Substitutions in a minibinder against a YubB ferredoxin-like protein

The target is a bacterial YubB ferredoxin-like domain-containing protein.

Target sequence: MGYRSEVGFACDPIVKEIIKTVSEWNKDLRQLINDGDDLTHDKEQGRWRWDWVKWYEGYPEIDTMERIMQFVENAEMQGLSYDSFGFIRIGEDYGDIEQKGAPFEFDLYVNRSVEI

Starting binder sequence: MTPFQKTLKRLLNFVRAEPLAAAAKDGNSGPAAVAKVDASVPSLAKALEKIYEEKGDLKSAKLIKEYMAQ

This is the structural model for those sequences.
Amino acid sequence: MGYRSEVGFACDPIVKEIIKTVSEWNKDLRQLINDGDDLTHDKEQGRWRWDWVKWYEGYPEIDTMERIMQFVENAEMQGLSYDSFGFIRIGEDYGDIEQKGAPFEFDLYVNRSVEI
Amino acid sequence: MTPFQKTLKRLLNFVRAEPLAAAAKDGNSGPAAVAKVDASVPSLAKALEKIYEEKGDLKSAKLIKEYMAQ
């Protein structure tokens, strides 16, 4: 049992440093990050993908990542704002797509097609 | 305090609170754990200072330096 999602996340260096700092002592977040595929092409950015993850409200690692994103979205500091990260979650159900931050600015986008 | 430094203060408080809450939930709330988490705050501030300096944003780096010196 368990509804699964595909999740992509990318971020600027300040957000990456925040995630690293929190995960030094927060084992739940650290496990989430370690379980992800690190797809970094720019050594200063963070870039992770989870192909098959229970991205559930109430799970401590998910709640922590969500609180980080919420903090960043509302920040008013140079290099720390809504456009400092991108997040996309695609669930199993049709049309269950969630986006936060500015994913397109990080080349993070939904790719779906209809075959005829 | 500038708007930048107000946000910096909130960030450093946030970064401290998250690991401490997680450690307490695991029963790991002793003085040694708190001291290690508290050391993370100045380390993050220094890392951010370096990031701004490397990007050429010396104004932001200076604001961090001034805030941490208080």

All structures and all effects of sequence changes described here are computational predictions, not measurements.

Design 1. Carrying R10F and E18K, the modelled complex appears far less stable than the baseline, the best design so far and here the starting binder. In the baseline, binder Arg10 lies against target Phe71, and binder Glu18 forms a salt bridge with target Arg67. The variant has no reliable placement, so its contacts are unknown. Lysine would face Arg67 with a like charge, a plausible penalty, although R10F may also contribute.

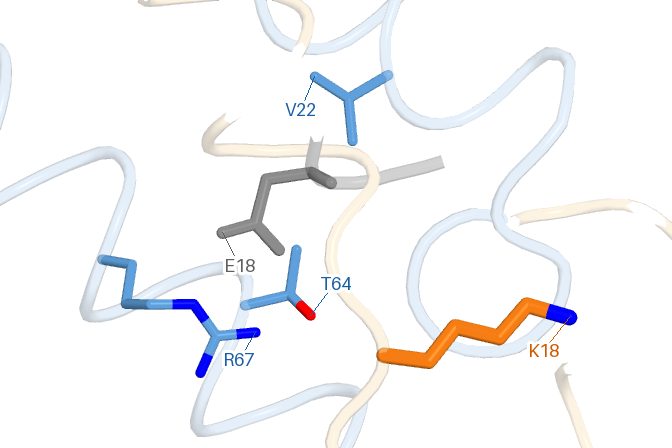
E18K near target Val22, Thr64 and Arg67, with the variant superposed on the baseline pose, the old side chain gray, the new one orange and target residues blue. Only one of the repeated predictions is pictured each time, with dashes for its possible hydrogen bonds; the text counts only contacts that most of the models share.

Design 2. Consider L11R with S40A, a pair predicted to worsen binding greatly. Binder Leu11, in helix 1, normally rests on target Ile18 and Phe71, while binder Ser40, in helix 2, hydrogen-bonds to target Trp25. No dependable binding mode emerges. Arginine would bring charge into a hydrophobic patch and alanine lacks the bonding hydroxyl, so either could be responsible.

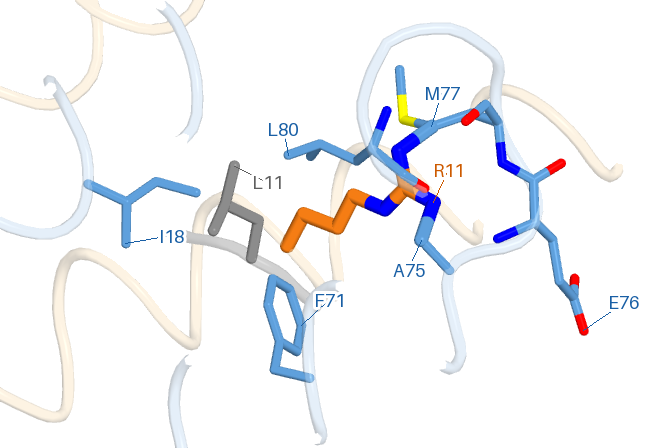
L11R with target Ile18, Phe71, Ala75, Glu76, Met77 and Leu80.

Design 3. In the F14Q and Y52R variant, the binder's predicted hold on the target is much weaker. Binder Phe14 ordinarily fits against target Arg67, Ile68 and Phe71. Binder Tyr52 touches target Ile14 and Gln78 and hydrogen-bonds to the Gln78 backbone. The new complex is too uncertain to interpret, but replacing both rings with flexible polar chains probably sacrifices buried nonpolar surface.

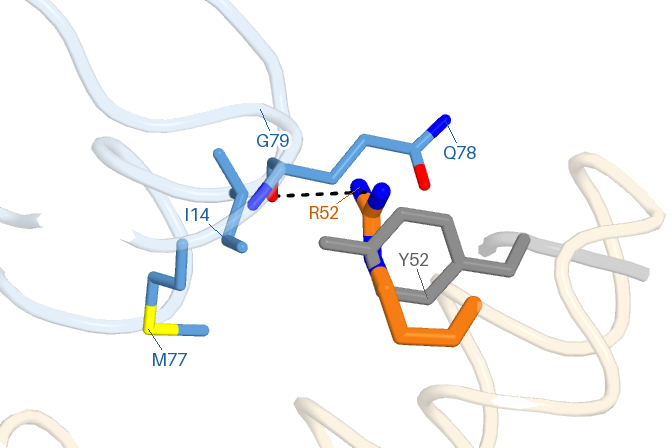
Y52R with target Ile14, Met77, Gln78 and Gly79.

Design 4. With E18K and L48I, the computed complex appears far less stable than the baseline and has no well-defined arrangement. Binder Leu48 originally contacts target Ile14, and isoleucine would keep its hydrophobicity while changing its shape. Because E18K recurs from design 1 with a similar result, charge reversal beside target Arg67 is the likelier cause, though it is not tested alone.

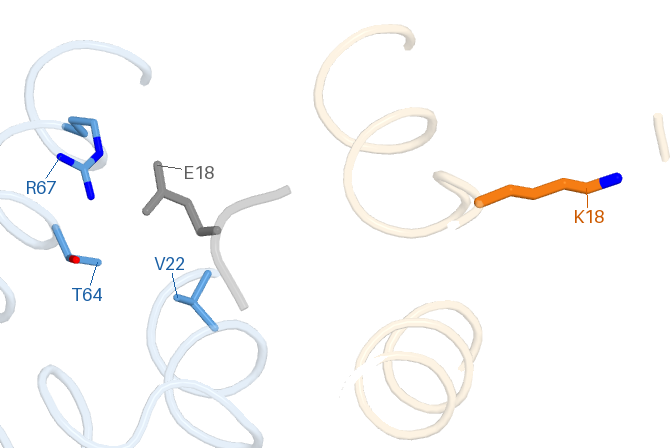
E18K, superposed on the baseline pose, with target Val22, Thr64 and Arg67.

Design 5. Consider L11Y and D26L, which together are expected to impair binding severely. The variant cannot be positioned with confidence. Tyrosine may be too bulky or polar for the site that binder Leu11 occupies against target Ile18 and Phe71. At the end of helix 1, leucine cannot reproduce the salt bridge between binder Asp26 and target Lys27.

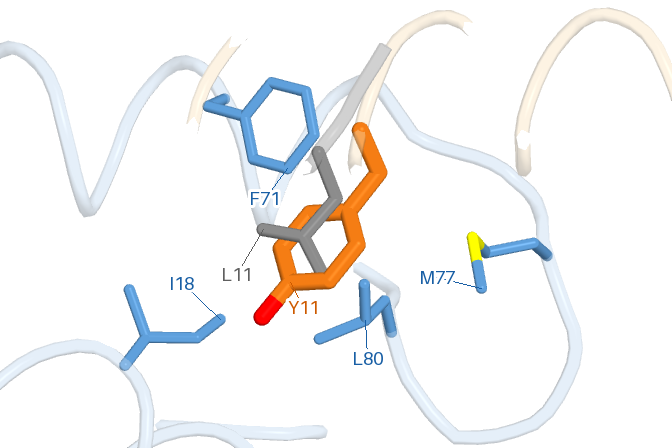
L11Y with target Ile18, Phe71, Met77 and Leu80.

Design 6. In the F4T and V15Y variant, the modelled grip on the target is far weaker. In the baseline, binder Phe4 leans on target Met77, and binder Val15 sits against target Thr21 and Val22. Threonine offers methionine less nonpolar surface, and tyrosine could crowd a space suited to valine. Both explanations are tentative, as the prediction yields no trustworthy pose.

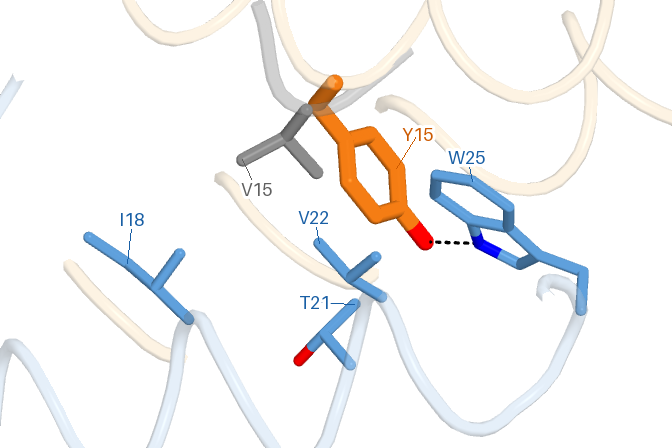
V15Y with target Ile18, Thr21, Val22 and Trp25.

Design 7. Carrying E18A and V37F, the predicted complex appears less stable than the baseline. Binder Ala18 loses the salt bridge to target Arg67 and only grazes target Val22. Binder Phe37 contacts target Trp25, as valine did, while binder Ala22 parts from target Asn26. Together with the lysine variants, this suggests that an acidic residue suits position 18, although an effect of the larger Phe37 is not excluded.

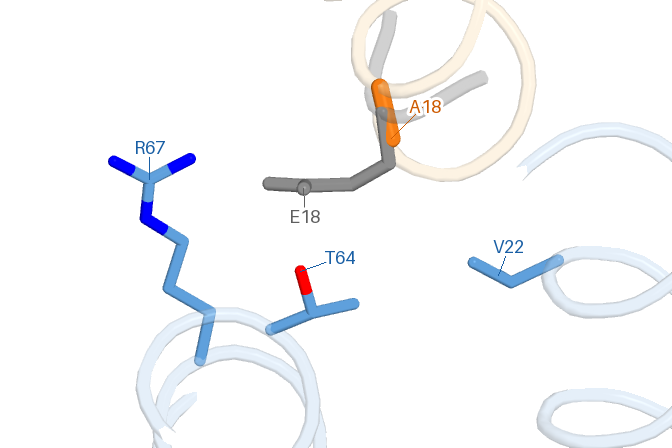
E18A with target Val22, Thr64 and Arg67.

Design 8. Consider L8F with I51T, a combination computed to worsen binding. Binder Phe8 makes fuller contact with target Met77 than leucine did, and binder Leu48 gains contact with target Glu17. Binder Thr51 still meets target Pro13 and Ile14. The contacts alone do not explain the decline, though threonine may be a poorer partner than isoleucine for those nonpolar residues.

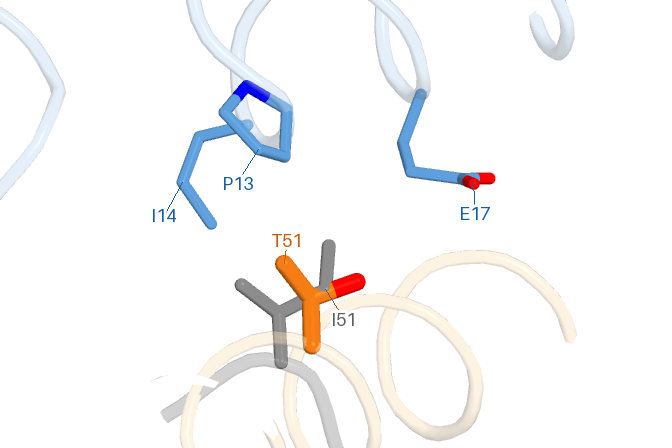
I51T with target Pro13, Ile14 and Glu17.

Design 9. In the K25M and L44V variant, the predicted hold is much weaker. Binder Lys25 only brushes target Pro60, and methionine finds no consistent partner. Binder Leu44 lies along target Glu17, whereas Val44 meets target Thr21. Elsewhere, binder Val15 loses Thr21 and binder Glu18 gains target Val22. Shortening residue 44 may disturb the seating of the helices, but these modest shifts do not clearly account for so large a drop.

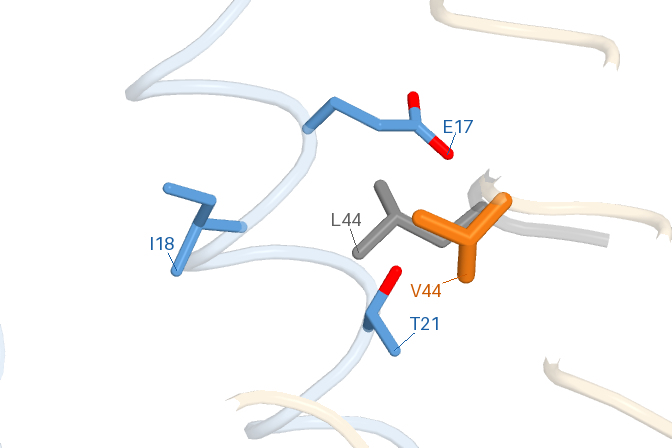
L44V with target Glu17, Ile18 and Thr21.

Design 10. With F14L and S60V, the modelled complex appears far less stable than the baseline, and its geometry is uncertain. Leucine preserves the hydrophobicity of binder Phe14 but lacks the flat ring that lies against target Arg67, Ile68 and Phe71, so shape may matter here. Binder Ser60 has only marginal contact with target Gln78, although a β-branched valine could unsettle helix 3.

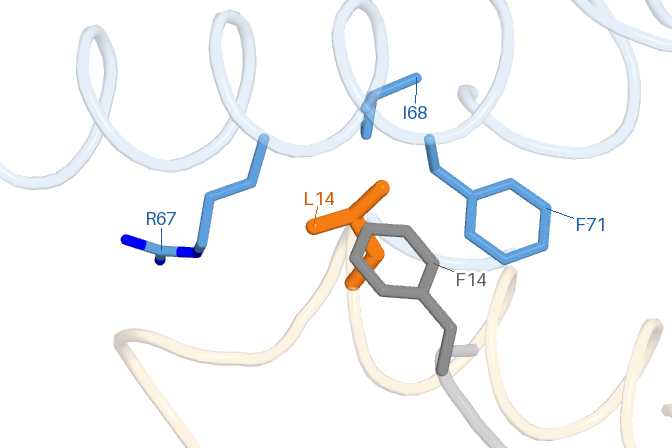
F14L, superposed on the baseline pose, with target Arg67, Ile68 and Phe71.

Design 11. Consider A47G and Y52W, jointly predicted to weaken binding sharply. No credible docked structure results. Glycine removes the methyl group that binder Ala47 presents to target Glu17 and tends to destabilize helices. Tryptophan is aromatic but, like arginine in design 3, may fail to reproduce the fit of binder Tyr52 at target Ile14 and its hydrogen bond to the Gln78 backbone.

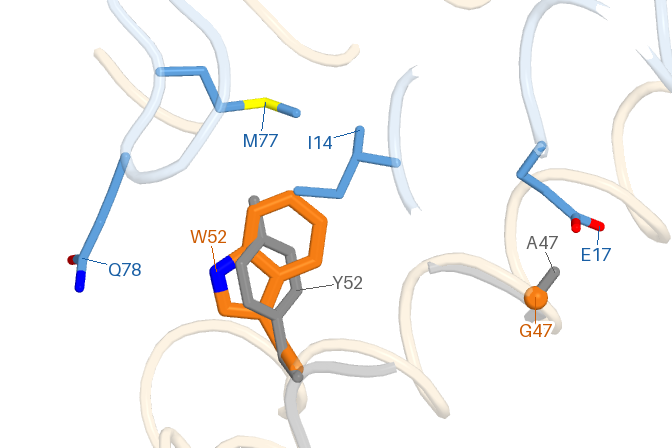
Y52W and A47G with target Ile14, Glu17, Met77 and Gln78.

Design 12. In the F14Y and A22E variant, the computed hold on the target is far weaker. Binder Tyr14 gives up the close fit of phenylalanine against target Arg67, Ile68 and Phe71, merely skimming Val22, Thr64 and Arg67. Binder Glu22 approaches the like-charged target Asp28, where alanine touched target Asn26. A new hydrogen bond from binder Thr7 to the target Glu76 backbone does not compensate, nor does closer contact of binder Leu8 and Tyr52 with target Met77. Both a poorly accommodated hydroxyl and charge repulsion are plausible causes.

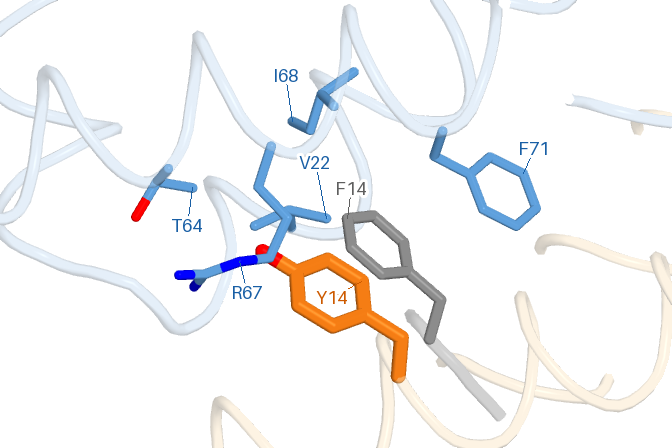
F14Y with target Val22, Thr64, Arg67, Ile68 and Phe71.

Design 13. Carrying L11P and I51V, the predicted complex appears far less stable than the baseline and lacks a reliable orientation. Proline probably distorts helix 1 just where binder Leu11 meets target Ile18 and Phe71. Binder Val51, like threonine in design 8, is smaller than isoleucine and may cover target Pro13 and Ile14 less well.

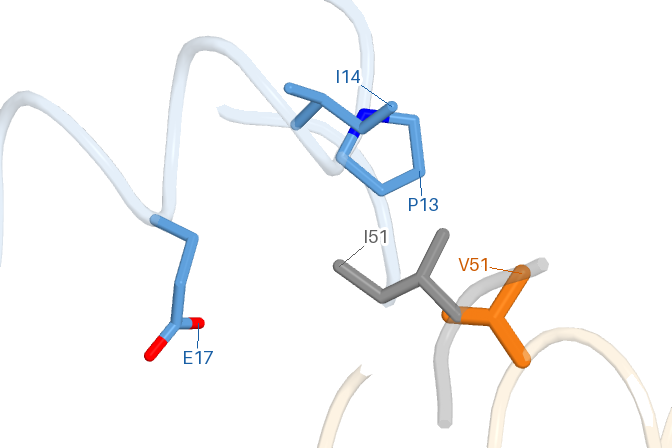
I51V, superposed on the baseline pose, with target Pro13, Ile14 and Glu17.

Design 14. Consider F4N with L8D, which is expected to reduce binding greatly. Binder Phe4 and, more loosely, Leu8 originally flank target Met77. The variant's interface cannot be assigned with confidence, but an amide and a carboxylate are unpromising neighbors for methionine. As in design 6, loss of the ring at position 4 may contribute.

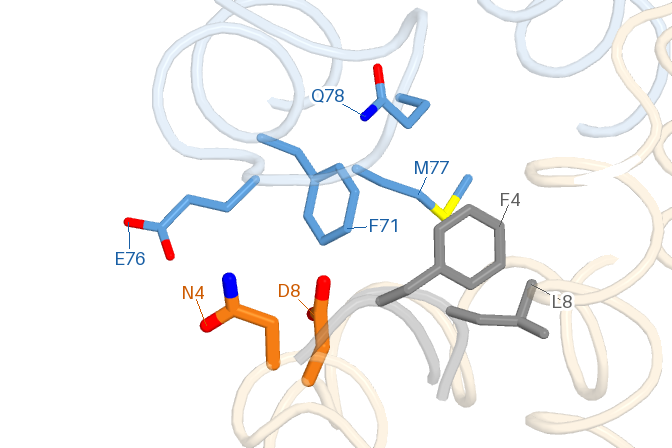
F4N and L8D with target Phe71, Glu76, Met77 and Gln78.

Design 15. In the T7K and S60R variant, the binder's predicted hold is stronger. Binder Lys7 keeps threonine's contact with target Met77, extends along target Glu76 and hydrogen-bonds to its backbone. Binder Arg60 rests against target Gln78, which serine scarcely reached, and binder Leu11 gains target Leu80. Longer side chains seem to engage this loop better, and positive charge may suit the acidic target, but the two substitutions cannot be credited separately. The gain comes despite loss of the Asp26 salt bridge to target Lys27 and of contacts from binder Val15 to target Thr21 and binder Ala22 to target Asn26. This design becomes the baseline.

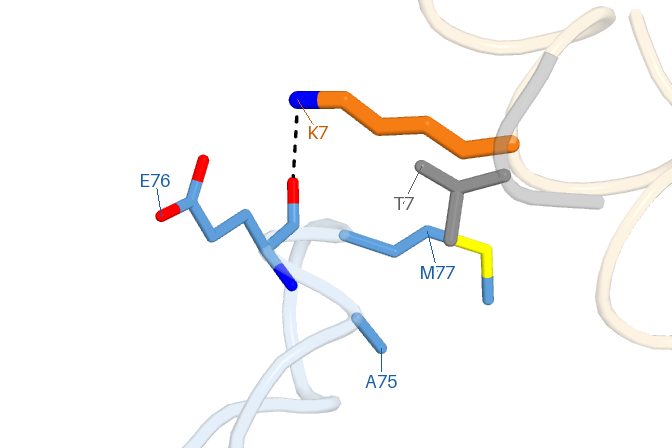
T7K with target Ala75, Glu76 and Met77.

Design 16. With P19L and L20V added, the modelled complex appears far more stable than the baseline from design 15. Binder Pro19 touched only target Trp25, whereas Leu19 spans Thr21, Val22 and Trp25. Binder residue 20 has no persistent target contact before or after. Binder Phe4 gains target Gln78, and binder Ala22 gains Trp25. Binder Glu18 trades close packing against target Arg67 for contact with Val22, while remaining salt-bridged to Arg67. Leucine probably fills the hydrophobic patch better and regularizes helix 1, although an indirect effect of Val20 remains possible. Both substitutions are retained.

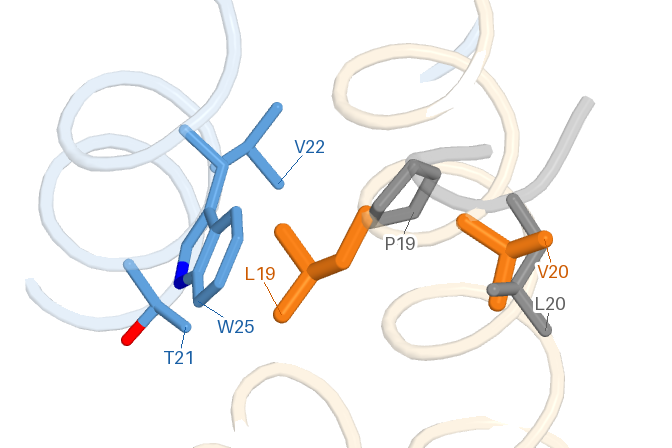
P19L and L20V with target Thr21, Val22 and Trp25.

Design 16 is the best overall. It carries T7K, P19L, L20V and S60R, has a confidently modelled interface, and is predicted to bind far better than the starting binder.

Final binder sequence: MTPFQKKLKRLLNFVRAELVAAAAKDGNSGPAAVAKVDASVPSLAKALEKIYEEKGDLKRAKLIKEYMAQ

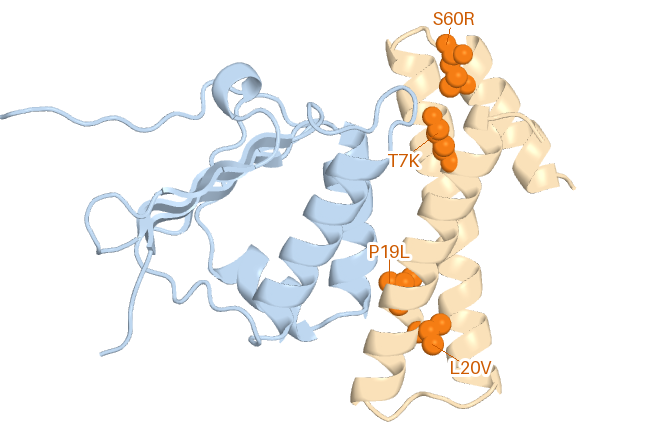
The final complex, with the target pale blue, the binder pale orange and side chains that differ from the start shown as orange spheres.

The predictions favor a hydrophobic face on binder helix 1, with Phe4 at target Met77, Leu11 against Ile18, Phe71, Met77 and Leu80, Phe14 against Arg67, Ile68 and Phe71, and Leu19 across Thr21, Val22 and Trp25. Helix 2 meets target Trp25 through Lys36, Val37 and the Ser40 hydroxyl, and target Glu17 through Leu44 and Ala47. Its Leu48, Ile51 and Tyr52 surround target Ile14, with Tyr52 also bonding to the Gln78 backbone.

Around this core, the models favor long, basic side chains at binder positions 7 and 60, beside the target loop from Glu76 to Gln78, and an acid at position 18 facing target Arg67. The final model also pairs binder Lys25 with target Asp28 and, once again, binder Asp26 with target Lys27. Binder Glu54 remains near the like-charged target Glu44, and no replacement is tested.

Because every design changes two residues, the cautions are inferences. The predictions disfavor replacing binder Leu11, Phe14 or Tyr52, even with related side chains, as well as polar residues at position 4, smaller residues at 44 and 51, lysine or alanine at 18, and acids at 8 or 22. They also argue against proline or glycine within the contacting helices.